# Designing a nanobody against a bacterial acetyltransferase

The target is a bacterial acetyltransferase, possibly a single domain of it: MAGNTCIKCAIGIQIGSNCSISWNVTFMDSDFHPWSINGEVKETSSPIVVGDNVWIGNNVIILKGVTIGSGSIIGAGSVVTKNVPENTLVAGNPARIIHKEVSW

The starting binder is a nanobody: QVQLQESGGGLVQPGGSLRLSCAASGSFFRIVVIGWYRQVPGKERELVATIGRKGSTTFADSARGRFTISRGNAKNTVYLQMNNLKPEDTAVYYCWSLSIRREITETWGQGTQVTVSS

Here is the predicted structure of the unmutated complex.
Amino acid sequence: MAGNTCIKCAIGIQIGSNCSISWNVTFMDSDFHPWSINGEVKETSSPIVVGDNVWIGNNVIILKGVTIGSGSIIGAGSVVTKNVPENTLVAGNPARIIHKEVSW
Amino acid sequence: QVQLQESGGGLVQPGGSLRLSCAASGSFFRIVVIGWYRQVPGKERELVATIGRKGSTTFADSARGRFTISRGNAKNTVYLQMNNLKPEDTAVYYCWSLSIRREITETWGQGTQVTVSS
């Protein structure tokens, strides 16, 4: 991991082989405080899974419960709130699919 | 630094066609994906179509079936063929690319106006 990358882990973060993770990337597997809707306490943590051969640009935030498929590229400055399929480029806040079947 | 120059915009009647081109120039960056966004004033830019290094393509739902994206003989030129144009397609169209060298770099063109009206 490059410098200033932050892992804020409550239950688990898995990162596969041959990943490139740039500066100032944050993995947040938790909201880090409880909350509720209609009196029902909501889950605040969900694991993050990053596959193999993933490139993560600088200043990226990856939120709880996200699975990033192998071979994918996360554009710099993105906030990843949903699963990313394999070999997919996502970017933006919130991140959205820019191109499928990428290679790097 | 990669630079992008669009051309081919203009005024066209509903049902007509336009072909936009984008020429990439500049330093030796490794372009991973290149394509097109568009913007209607007062709205966010939206993806139209992209093409990858090996020729794979991705289209927004609004463009699927009507638009095609291709590369020219030189790897540095990309074309957007827009058919069956509708007034809703009126926007500024921006060429866009993503390059990887030491880091991921995004590059935008200056835009070309497409206007679809009777």

The site has two parts. Target L89 and the stretch from I97 to E101 meet the nanobody's CDR2 and nearby residues, while target W55, I73 and W104 form a hydrophobic loop surface facing CDR3. Numbering is sequential along each chain, with no antibody scheme. All structures and changes in binding described here are computed, not measured.

1. What do T58N and R102A do together, when binder T58 rests against target H99 and hydrogen-bonds to the K100 backbone, and binder R102 grazes target W55? Predicted binding is essentially unchanged, so the starting design remains the running best. Binder N58 bonds to the target I98 backbone instead, A102 makes no lasting contact, and binder L98 reaches target I73. One backbone bond may substitute for the other.

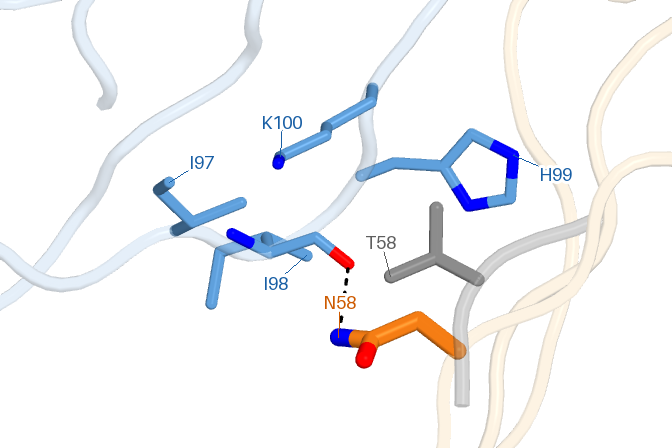
T58N beside target I97, I98, H99 and K100, with the old side chain gray, the new one orange and target residues blue. Throughout, dashed lines are the polar contacts of just the one model drawn; the text goes by what most predictions agree on, which may be fewer bonds.

2. Binder S56 hydrogen-bonds to target H99 through both backbone and side chain, and lies against E101, so how does S56F fare? It underperforms in silico and is dropped. The variant cannot be placed reliably, but phenylalanine lacks serine's hydroxyl and may be too bulky for this polar spot.

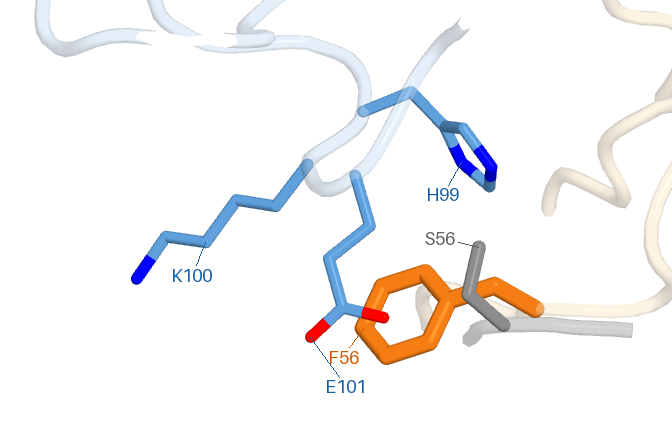
S56F with target H99, K100 and E101.

3. What follows from V32G and G52H, where binder V32 brushes target I73 and S103, and the binder G52 backbone hydrogen-bonds to target H99? The pair is predicted to impair binding severely and is discarded. No dependable structure emerges. Histidine may crowd the target, or the new glycine may loosen CDR1.

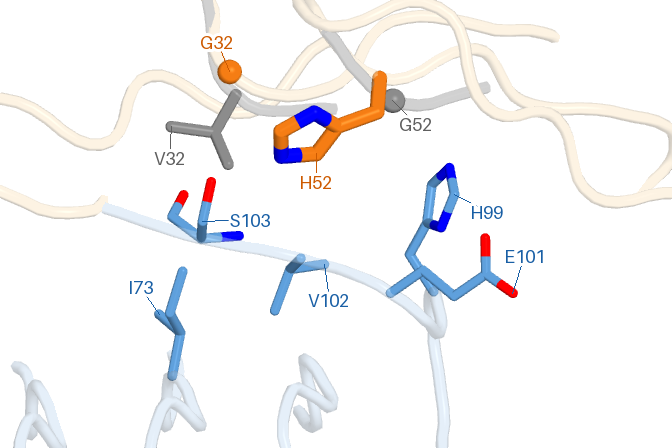
G52H and V32G with target I73, H99, E101, V102 and S103.

4. Binder V33 nestles against target L89 and H99, while binder E103 skims target N58; what happens with V33W and E103Q? This variant greatly underperforms in silico and is set aside. Its contacts are uncertain. Tryptophan plausibly overfills the valine's space, though the two effects cannot be separated.

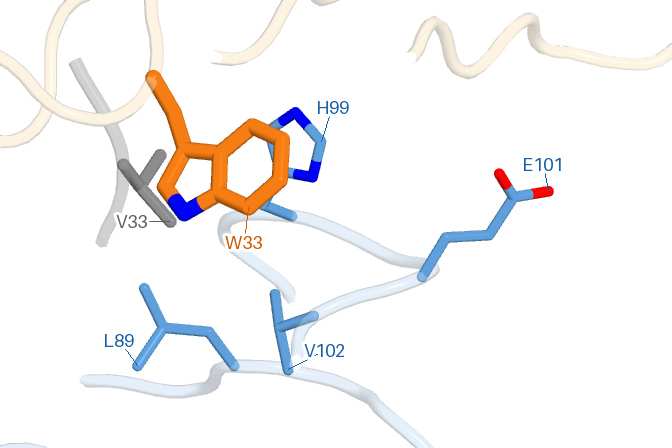
V33W with target L89, H99, E101 and V102.

5. How do T50Y and I100Y fare, given that binder T50 hydrogen-bonds to target H99 and the I98 backbone, and binder I100 leans on target W55 and W104? They are predicted to impair binding sharply, and neither is kept. No clear binding arrangement results. Either ring could be too large for a place occupied by a compact, branched side chain.

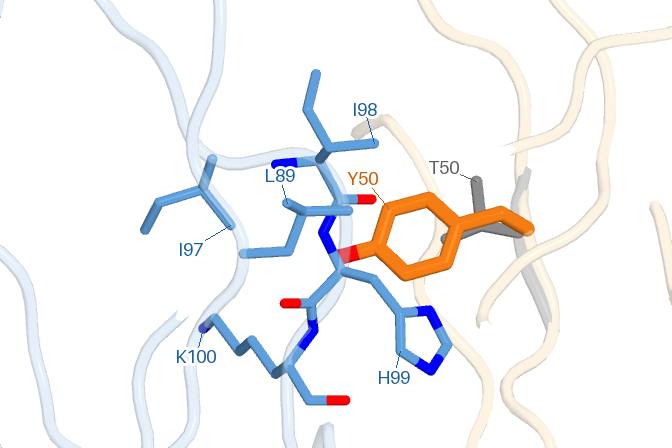
T50Y laid onto the earlier design's pose, with target L89, I97, I98, H99 and K100.

6. What does G52I do alone, at the binder glycine whose backbone bonds to target H99? It underperforms the running best in silico and is dropped. The model cannot settle on a placement, but a side chain here may prevent the close approach that the backbone bond needs.

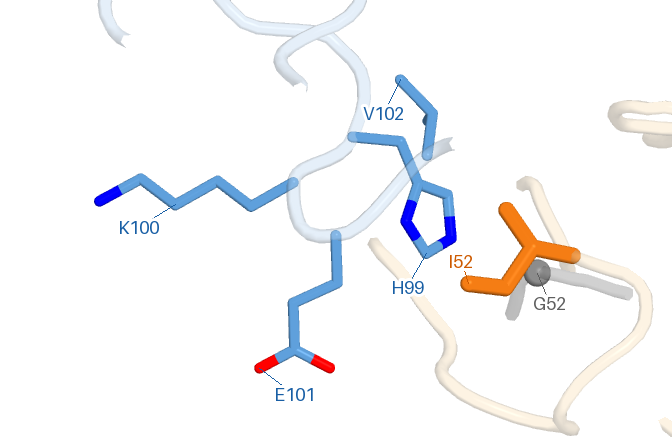
G52I with target H99, K100, E101 and V102.

7. And V33H, replacing the binder valine that touches target L89 and H99? This substitution is predicted to impair binding greatly, so valine stays. With no trustworthy structure, a reasonable guess is that a larger, polar ring fits poorly beside the target leucine.

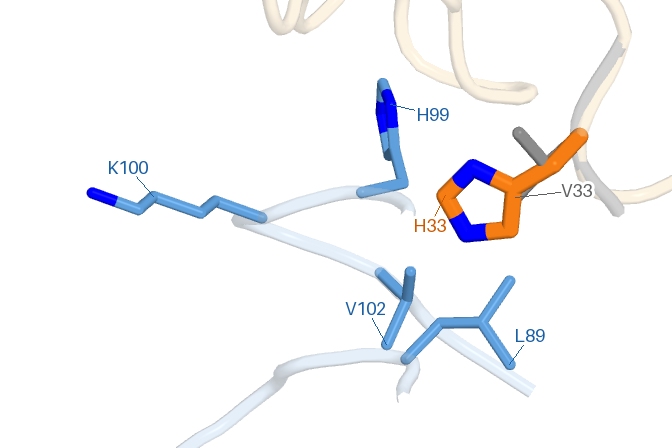
V33H laid onto the earlier design's pose, with target L89, H99, K100 and V102.

8. What comes of T58D, which puts a negative charge where binder threonine meets target H99 and the K100 backbone? Predicted binding holds about level, and the running best stands. The aspartate preserves both contacts and adds a hydrogen bond to H99. The cost of stripping water from its charge may cancel that gain.

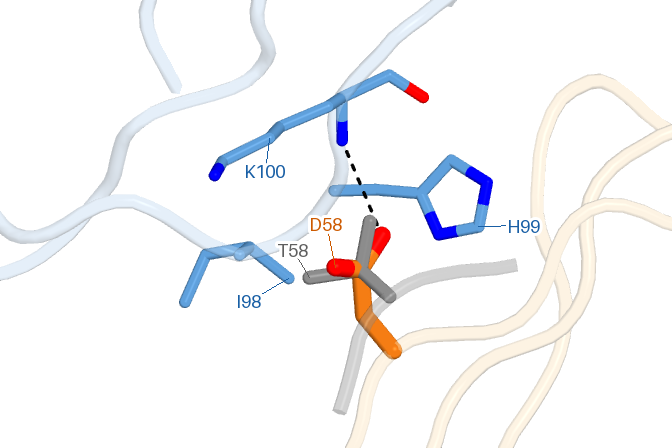
T58D with target I98, H99 and K100.

9. Binder T50 and G52 both hydrogen-bond to target H99, and T50 also to the target I98 backbone, so what do T50H and G52T bring? The pair underperforms by a wide margin in silico and is rejected. Its position on the target is unresolved. Both residues grow, which probably crowds the approach to H99.

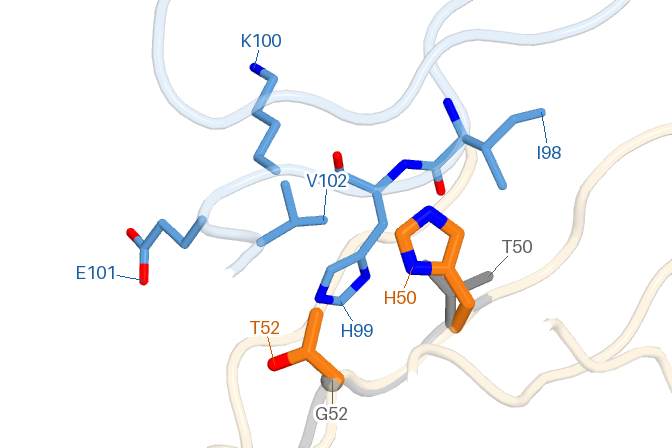
T50H and G52T laid onto the earlier design's pose, with target I98 through V102.

10. What about T57Y and R102M, where binder T57 only brushes target H99 and binder R102 only brushes target W55? Together they are predicted to impair binding, and both are left behind. No reliable complex is obtained, and such faint original contacts do not explain the loss.

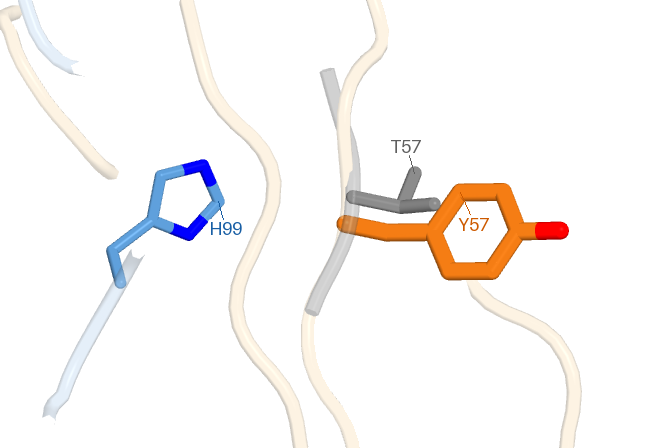
T57Y with target H99.

11. Binder I104 sits against target W55 and I73; how does I104M compare? It strongly outperforms the starting design in silico and becomes the running best. Methionine keeps target W55 and trades I73 for G57 and G75, while binder S56 loses its backbone bond to target H99. Glycines leave the target's backbone exposed, and a longer, unbranched side chain probably settles against it better than isoleucine can.

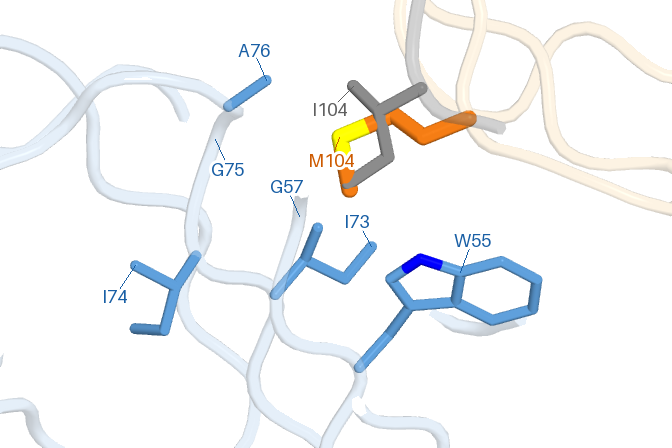
I104M with target W55, G57, I73, I74, G75 and A76.

12. What happens on adding V33I and T58V, when binder V33 touches target L89 and H99, and binder T58 now hydrogen-bonds to target H99 as well as the K100 backbone? The pair is predicted to impair binding heavily and is not carried forward. Binder I33 additionally reaches target V102, and binder S56 regains its backbone bond. Binder V58 lies against target I98 and H99 but forms no hydrogen bonds. Lost polarity at 58, crowding at 33, or both could be responsible.

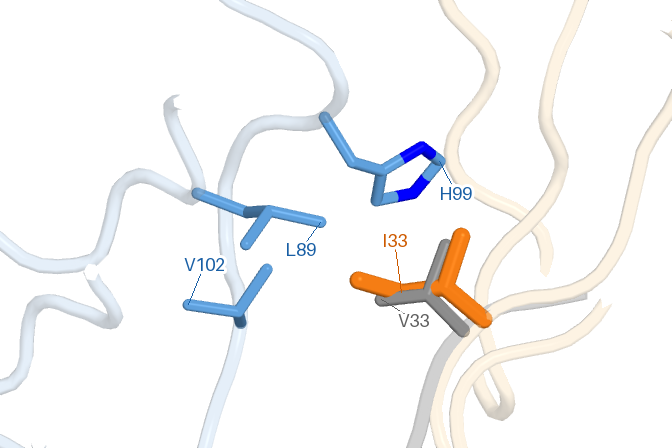
V33I with target L89, H99 and V102.

13. Binder F29 has no persistent target contact, while binder I100 now meets target W55, I73 and W104; what do F29R and I100L do? They are predicted to improve binding, and both join M104 in the running best. Binder R29 also makes no lasting contact, and L100 keeps the same partners. Binder S56 gains a bond to the target E101 backbone, and M104 reaches target A76. Leucine's different branching may let CDR3 seat more closely, although neither substitution is tested alone.

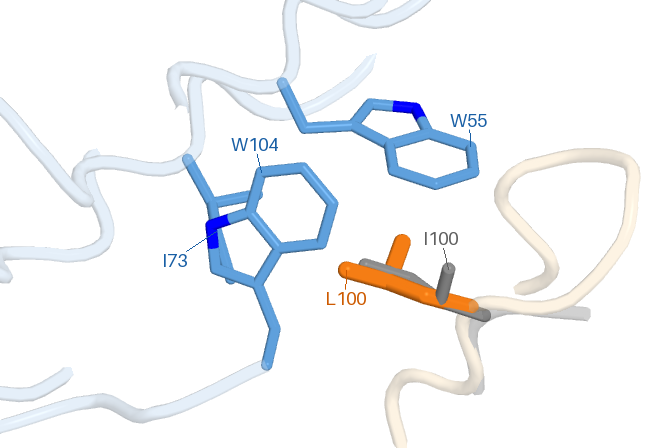
I100L with target W55, I73 and W104.

14. How does L100F fare, putting a ring where binder leucine contacts target W55, I73 and W104? In silico it underperforms drastically, so leucine remains. Phenylalanine retains the tryptophans but loses I73, while binder M104 picks up target I73 and gives up A76. The rigid ring seems to disturb the fit of both CDR3 side chains.

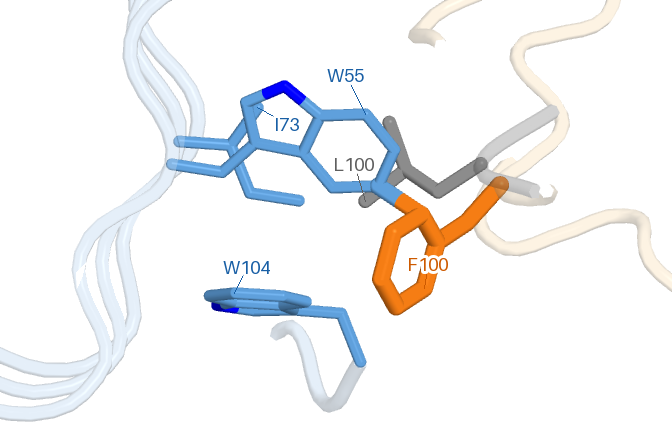
L100F with target W55, I73 and W104.

15. What results from T50H and R101Y, with binder T50 bonded to target H99 and the I98 backbone, and binder R101 grazing target W55? The combination is predicted to impair binding severely and is discarded. Its contacts cannot be assigned with confidence. Every trial with a ring at position 50 fares similarly, suggesting limited room, but each includes another substitution.

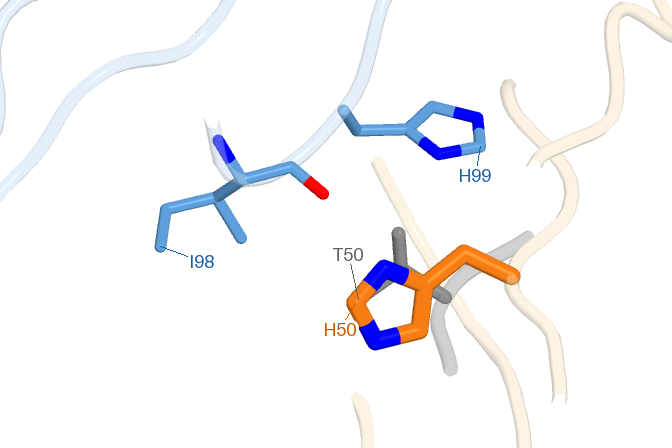
T50H with target I98 and H99.

16. Binder E103 now makes only glancing contact with target W55, so what does E103I change? Predicted binding stays much the same, and glutamate is retained. The isoleucine finds target W23, a contact that may be too peripheral to matter.

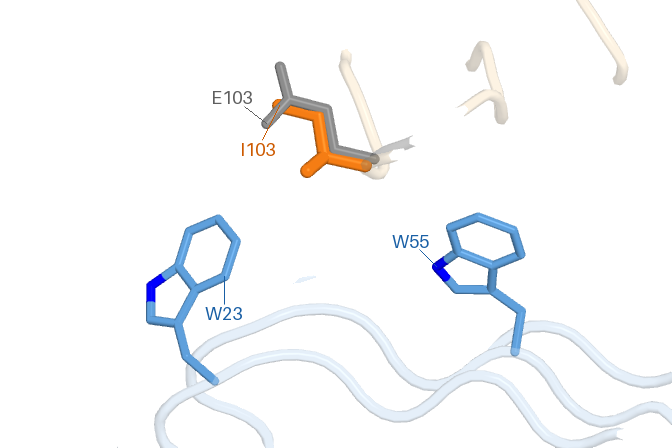
E103I with target W23 and W55.

The overall best design carries F29R, I100L and I104M, has a confidently modelled interface, and far outperforms the start in silico: QVQLQESGGGLVQPGGSLRLSCAASGSFRRIVVIGWYRQVPGKERELVATIGRKGSTTFADSARGRFTISRGNAKNTVYLQMNNLKPEDTAVYYCWSLSLRREMTETWGQGTQVTVSS

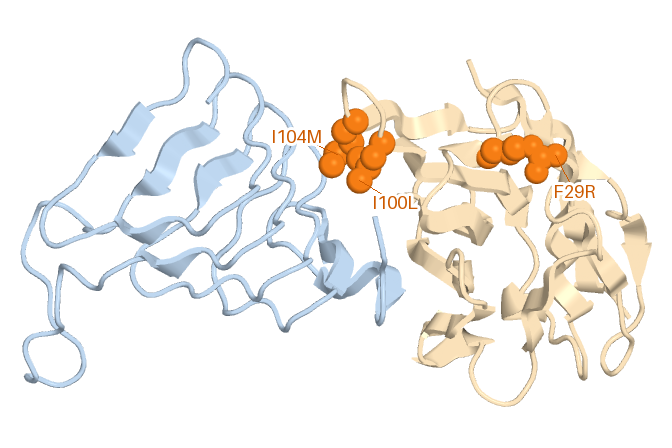
The final complex, with the target pale blue, the binder pale orange and side chains that differ from the start as orange spheres.

Around target I98 to E101, the predictions favor small binder residues that supply hydrogen bonds: T50, G52, S56 and a polar side chain at 58, where threonine, aspartate and, in a paired trial, asparagine perform alike. Beside them, compact binder V33 suits target L89 and H99. Binder L47 and W96 cover target I98, and binder L98 covers target L89, though these positions are never varied.

Around target W55, the predictions favor aliphatic side chains of a particular shape. Methionine at binder 104, reaching target G57, G75 and A76, is the clearest gain, and leucine at binder 100 is favored in company with R29. They argue against rings at binder 33, 56 and 100, probably against rings at 50, and against added bulk at 52. Even the modest pairing of V33I and T58V is disfavored, and an extra contact, as with D58 or I103, need not improve predicted binding.